Researcher: The target is a ubiquitin-like domain-containing protein from Paramecium, possibly just one domain of it, and the binder is a nanobody.

Target sequence: MNQRFKCCTNESIQDRFTIIVENHENDRDYIEVTLNEKIFDVKKRIFNQQINPAKSQLYFKRTKLQNDQTIKDCQLKQDSMVYIIYGDNISE

Starting nanobody: QVQLVESGGGLVQPGRSLRLSCAASGYTESPLIMAWYRQAPGKQRELVASIFIDGVTYYADSVKGRFTISRDNGKNTVYLQMNSLKPEDTAVYYCNVKDDNYWGQGTQVTVSS

Where does it sit?

Modeller: On the target's strands, around Glu22, Tyr59, Tyr83 and Ile85, and on loops carrying His24, Arg62 and Lys64. Numbering runs sequentially along each chain, not by an antibody scheme. Every structure and binding effect here is computed, not measured.

Researcher: What do Tyr58→Lys and Tyr59→Lys do together in the binder's CDR2?

Modeller: Tyr58 hydrogen-bonds to target His24 and packs against it and Ile85, while binder Tyr59 only grazes target Asn89. The variant underperforms the start in silico, with no reliable placement. Lysine may be a poor cover for hydrophobic Ile85, though either change could be responsible.

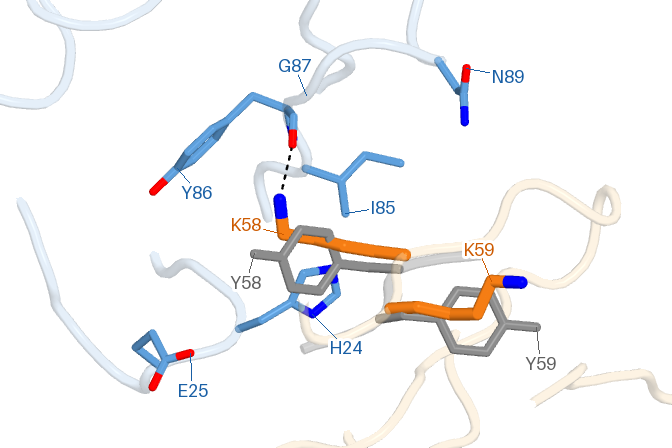
Tyr58→Lys and Tyr59→Lys near target His24, Ile85 and Asn89, with old side chains gray, new ones orange and target residues blue. Dashes in these pictures mark polar contacts in a single prediction; the text goes by what most predictions agree on, which may be fewer bonds.

Researcher: And Leu32→Phe in CDR1 with Asp99→Asn in CDR3?

Modeller: Leu32 lies against target Tyr59, Arg62 and Tyr83, and Asp99 brushes Tyr83. Predicted affinity holds steady, so neither is kept. Phe32 has the same partners, and Asn99 packs and hydrogen-bonds with Tyr83 to no evident net benefit.

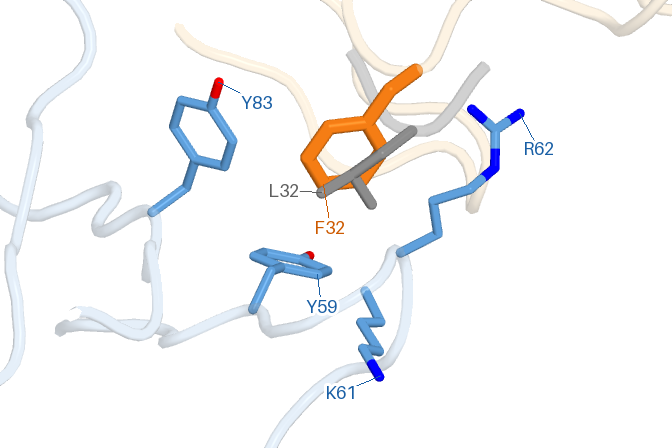
Leu32→Phe beside target Tyr59, Arg62 and Tyr83.

Researcher: What about Val56→Ile in CDR2?

Modeller: Val56 rests on target Ile85. The change is predicted to be harmless, but is not adopted. Isoleucine also reaches target Ile90, and binder Tyr58 gains a hydrogen bond to target Glu25, yet these additions apparently count for little.

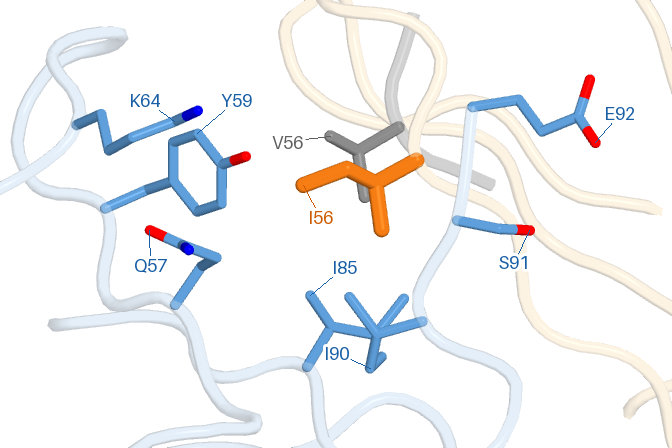
Val56→Ile near target Ile85 and Ile90.

Researcher: How does Tyr58→Phe fare?

Modeller: It removes the hydroxyl from the residue that hydrogen-bonds to target His24 and covers Ile85. The variant matches the start in silico. Phenylalanine packs against both and Asn89, suggesting that the hydrogen bond is dispensable.

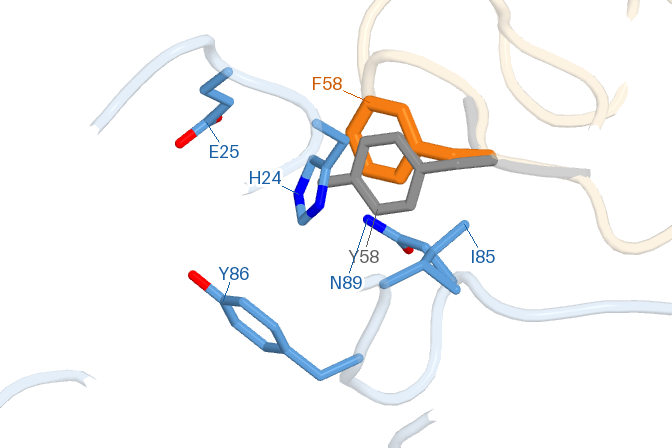
Tyr58→Phe among target His24, Ile85 and Asn89.

Researcher: And Tyr58→Leu?

Modeller: Now the whole ring over target His24 and Ile85 goes. Predicted affinity is again about unchanged, and the start remains the current lead. Leucine touches the same three residues as phenylalanine, so nonpolar bulk seems sufficient.

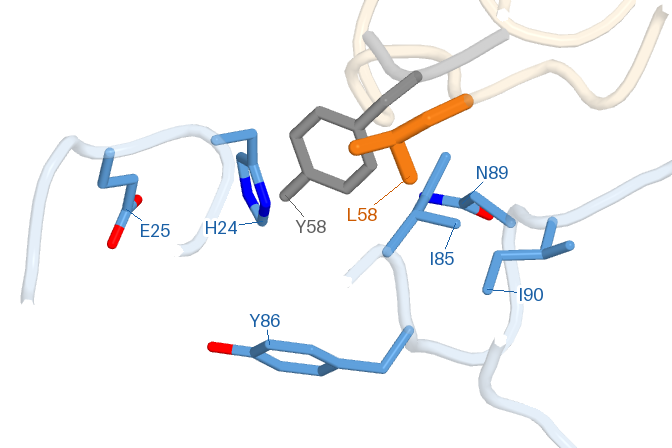
Tyr58→Leu among target His24, Ile85 and Asn89.

Researcher: What happens when Leu32→Phe accompanies Tyr58→Trp?

Modeller: Leu32 contacts target Tyr59, Arg62 and Tyr83, and Tyr58 contacts His24 and Ile85. This pair outperforms the start in silico and becomes the current lead. Phe32 retains target Tyr59 and Arg62, while Trp58 lies on Ile85 and Asn89. Binder Phe52 picks up target Tyr83, and Val56 leaves Ile85. Broader rings may cover the surface better, but neither change is tested alone.

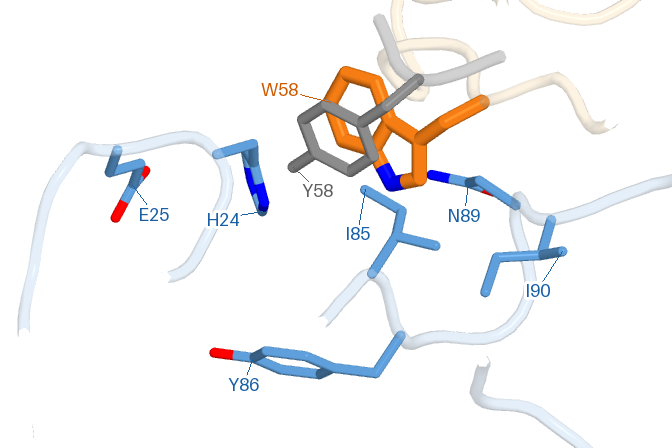
Tyr58→Trp near target His24, Ile85 and Asn89.

Researcher: What does Asp54→Thr do in CDR2?

Modeller: Asp54 forms a salt bridge with target Lys64, and both packs and hydrogen-bonds with target Tyr59. The change is predicted to be harmful, leaving the binding position uncertain. Neutral threonine cannot make a salt bridge, which is the likely cost.

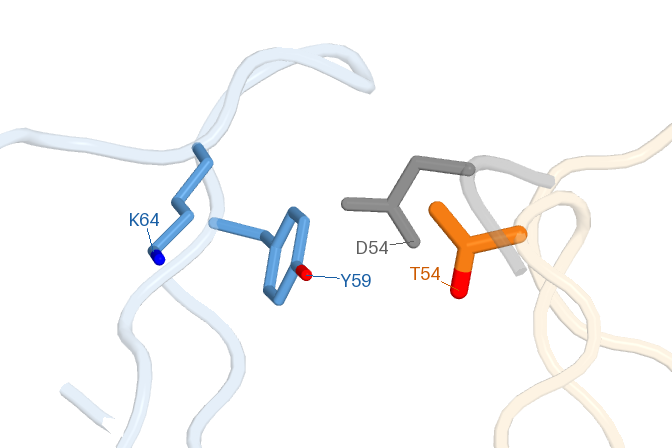
Asp54→Thr beside target Tyr59 and Lys64.

Researcher: And nearby Phe52→Ile?

Modeller: Phe52 spans target Tyr59, Tyr83 and Ile85. Predicted affinity rises, and Ile52 joins the current lead. It keeps Tyr59 and Ile85, while binder Phe32 now reaches Tyr83. A compact, branched hydrophobic side chain may fit this patch more comfortably.

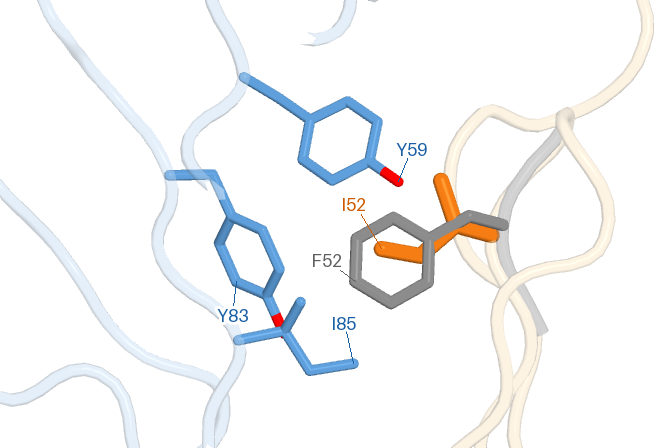
Phe52→Ile against target Tyr59, Tyr83 and Ile85.

Researcher: What about Glu29→Phe in CDR1?

Modeller: Glu29 pairs with the positive charge of target Arg62. The variant underperforms the current lead in silico. Phenylalanine only skims the arginine, so the salt bridge is apparently lost with little in return.

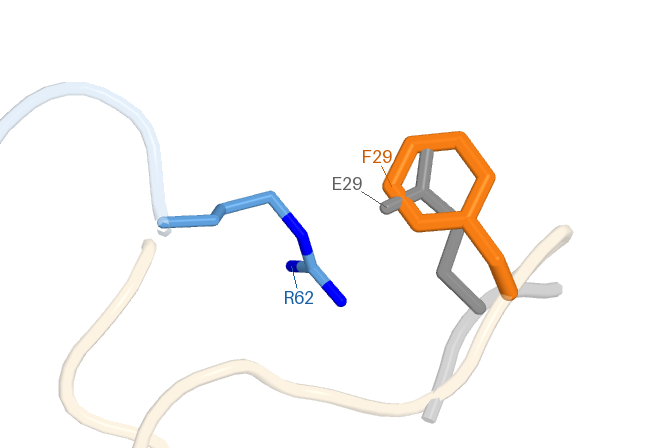
Glu29→Phe next to target Arg62.

Researcher: How do Val56→Met and Thr57→Tyr behave together?

Modeller: In the current lead, Val56 touches target Glu92 and Thr57 hydrogen-bonds to target Ser91. Predicted affinity hardly moves, and both are set aside. Met56 reaches Ile85 and Ile90, while Tyr57 leans on Ser91, so added packing may offset the missing hydrogen bond.

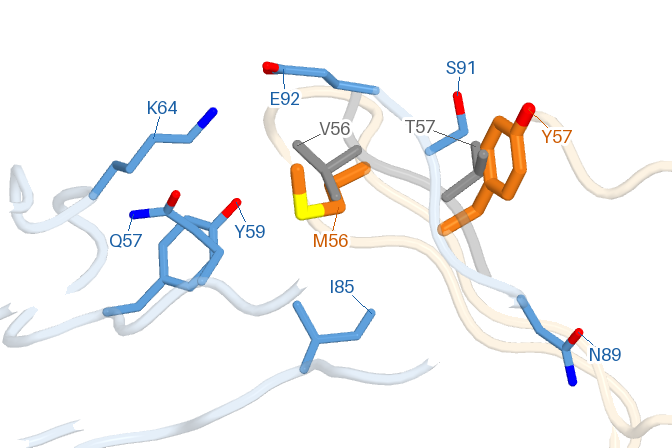
Val56→Met and Thr57→Tyr near target Ile85, Ser91 and Glu92.

Researcher: And Ile52→Asn with Thr57→Gln?

Modeller: Ile52 sits on target Tyr59 and Ile85, and Thr57 bonds to Ser91. Predicted affinity falls sharply. Asn52 retains only Ile85, Gln57 finds no lasting partner, and binder Asp54 stops packing against target Tyr59. A polar amide probably suits this hydrophobic patch poorly, although both changes may contribute.

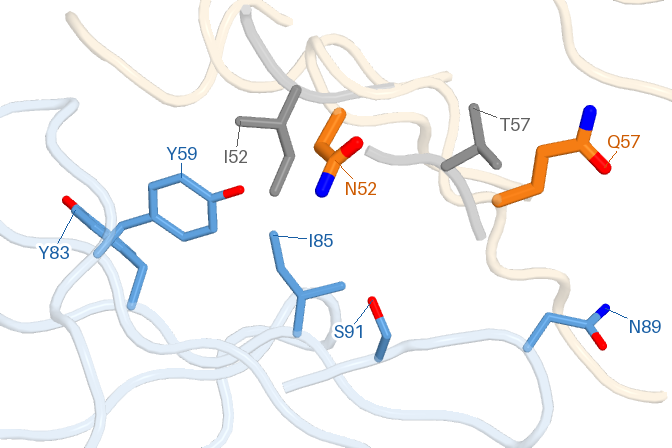
Ile52→Asn and Thr57→Gln near target Tyr59, Ile85 and Ser91.

Researcher: What does Thr57→Ser do?

Modeller: It trims a methyl group from the hydrogen-bond partner of target Ser91. This is predicted to be helpful and is carried forward. Ser57 bonds to Ser91 backbone to backbone, and binder Val56 returns to target Ile85. Removing the branch may let the two main chains align better.

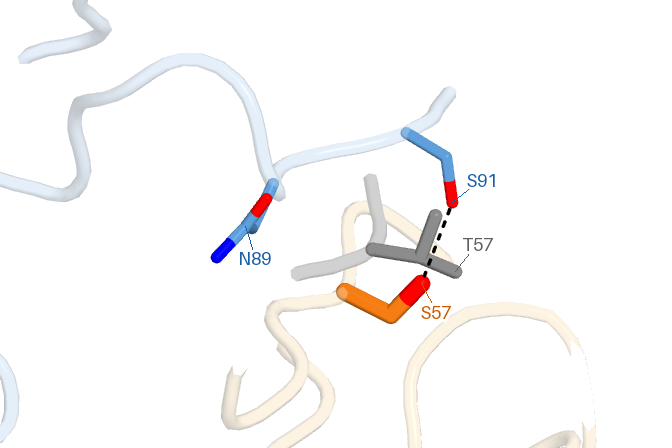
Thr57→Ser beside target Asn89 and Ser91.

Researcher: And Gly55→Leu, also in CDR2?

Modeller: Gly55 has only glancing contact with target Ser91 and Glu92. The variant badly underperforms the current lead in silico. Leucine makes no consistent contact, and neighboring Asp54 loses its hold on target Tyr59 and Lys64. Glycine permits backbone angles that other residues disfavor, so it probably shapes the turn that positions Asp54.

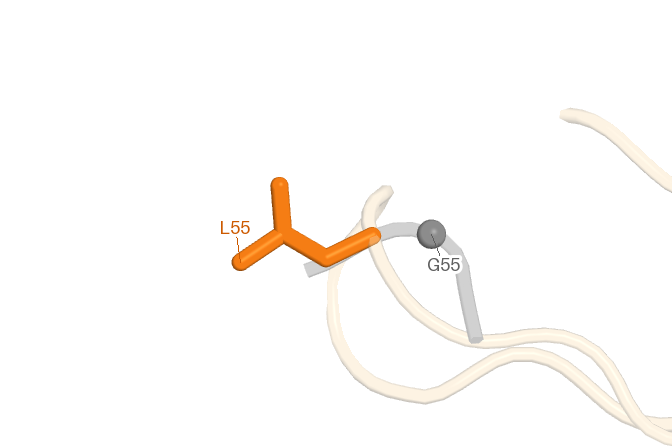
Gly55→Leu, with no target residue close enough to draw.

Researcher: What about Ser50→Thr in the same loop?

Modeller: Ser50 lightly touches target His24 and Tyr83. Predicted affinity rises, making this the current lead. Thr50 merely grazes His24 and Ile85, so the contacts do not explain the gain.

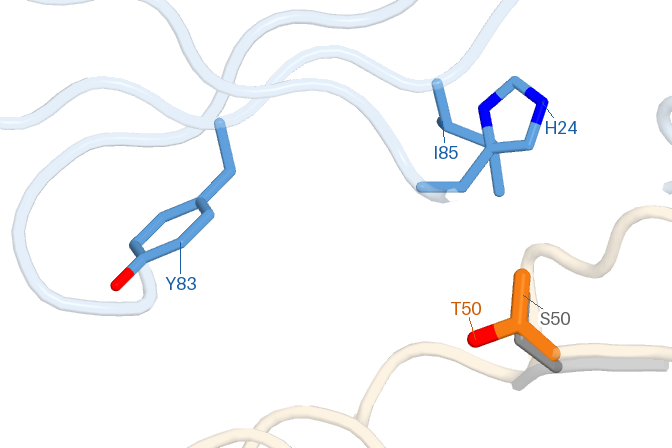
Ser50→Thr near target His24, Tyr83 and Ile85.

Researcher: And Ser30→Thr in CDR1?

Modeller: Ser30 hydrogen-bonds to target Arg62 through its backbone. The swap is predicted to be neutral, so serine stays. Threonine makes the same bond, as one might expect when the main chain provides it.

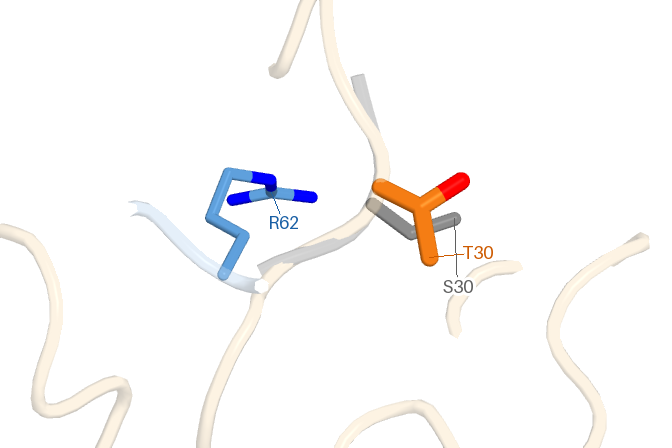
Ser30→Thr beside target Arg62.

Researcher: How does Phe32→Glu with Ser57→Pro fare?

Modeller: Phe32 packs against target Tyr59 and Arg62, and Ser57 hydrogen-bonds to the backbone of Ser91. The pair is predicted to be very harmful, and no dependable complex emerges. Glutamate replaces a nonpolar ring with a charge, and proline has no backbone NH to donate. Either could account for it.

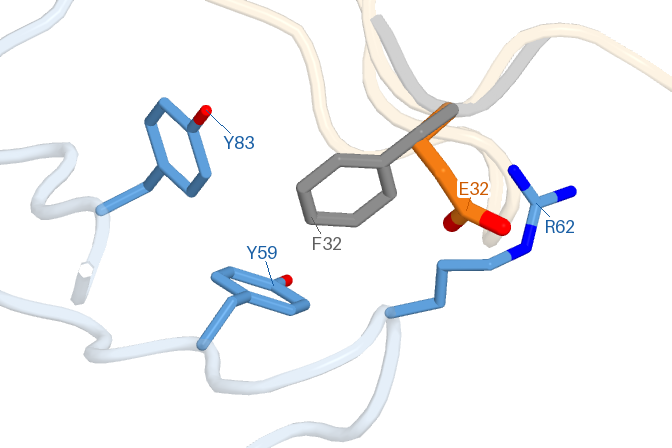
Phe32→Glu near target Tyr59, Arg62 and Tyr83, with the variant laid onto the earlier design's pose.

Researcher: And Phe32→Gln with Lys98→His in CDR3?

Modeller: Phe32 covers target Tyr59 and Arg62. Lys98 forms a salt bridge with target Glu22, hydrogen-bonds to Asn26 and lies along Tyr83. Predicted affinity falls steeply. Gln32 touches Arg62 and bonds to its backbone but leaves Tyr59. His98 keeps Tyr83 and hydrogen-bonds to Glu22, without the salt bridge or Asn26. Two other links in the current lead vanish: Trp58 to target His24, and Asp99 to target Arg62. Lost packing and lost charge pairing probably matter, but their shares cannot be separated.

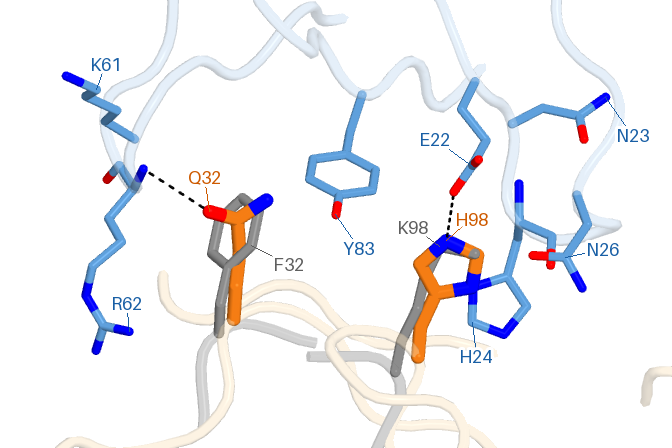
Lys98→His and Phe32→Gln near target Glu22, Asn26, Arg62 and Tyr83.

Researcher: Which design is best overall?

Modeller: The one carrying Leu32→Phe, Ser50→Thr, Phe52→Ile, Thr57→Ser and Tyr58→Trp. It far outperforms the start in silico, and its interface is predicted with confidence.

Final nanobody: QVQLVESGGGLVQPGRSLRLSCAASGYTESPFIMAWYRQAPGKQRELVATIIIDGVSWYADSVKGRFTISRDNGKNTVYLQMNSLKPEDTAVYYCNVKDDNYWGQGTQVTVSS

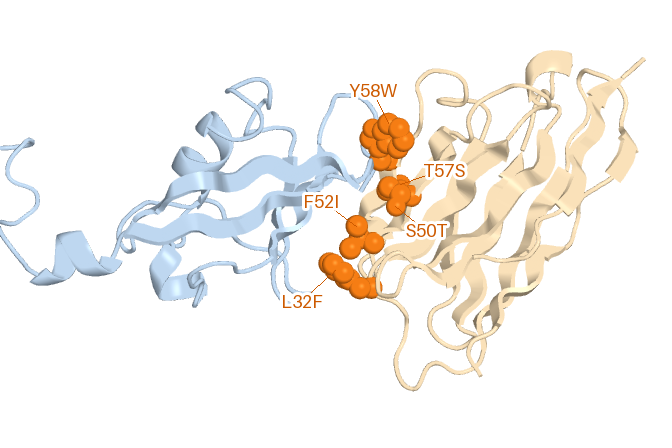
The final complex, with the target pale blue, the binder pale orange and side chains that differ from the start as orange spheres.

Researcher: So what does this target want from a binder?

Modeller: The predictions favor nonpolar cover for target Tyr59, Tyr83 and Ile85, supplied by binder Phe32, Ile33, Ile52, Val56 and Trp58. Size depends on position: isoleucine does better than phenylalanine at 52, while the lead carries large rings at 32 and 58.

Around that patch they favor complementary charges, with binder Asp54 facing target Lys64, Lys98 facing Glu22, and acidic Glu29 or Asp99 near Arg62. In CDR2 they favor Thr50, glycine at 55, and serine at 57, whose backbone pairs with target Ser91. Binder Tyr59 extends that pairing to target Asn89.

They argue against removing the charge at binder position 29 or 54, or putting bulk at 55. Polar or charged replacements at 32, 52 and 58, proline at 57 and histidine at 98 also look risky, though that evidence comes only from paired changes.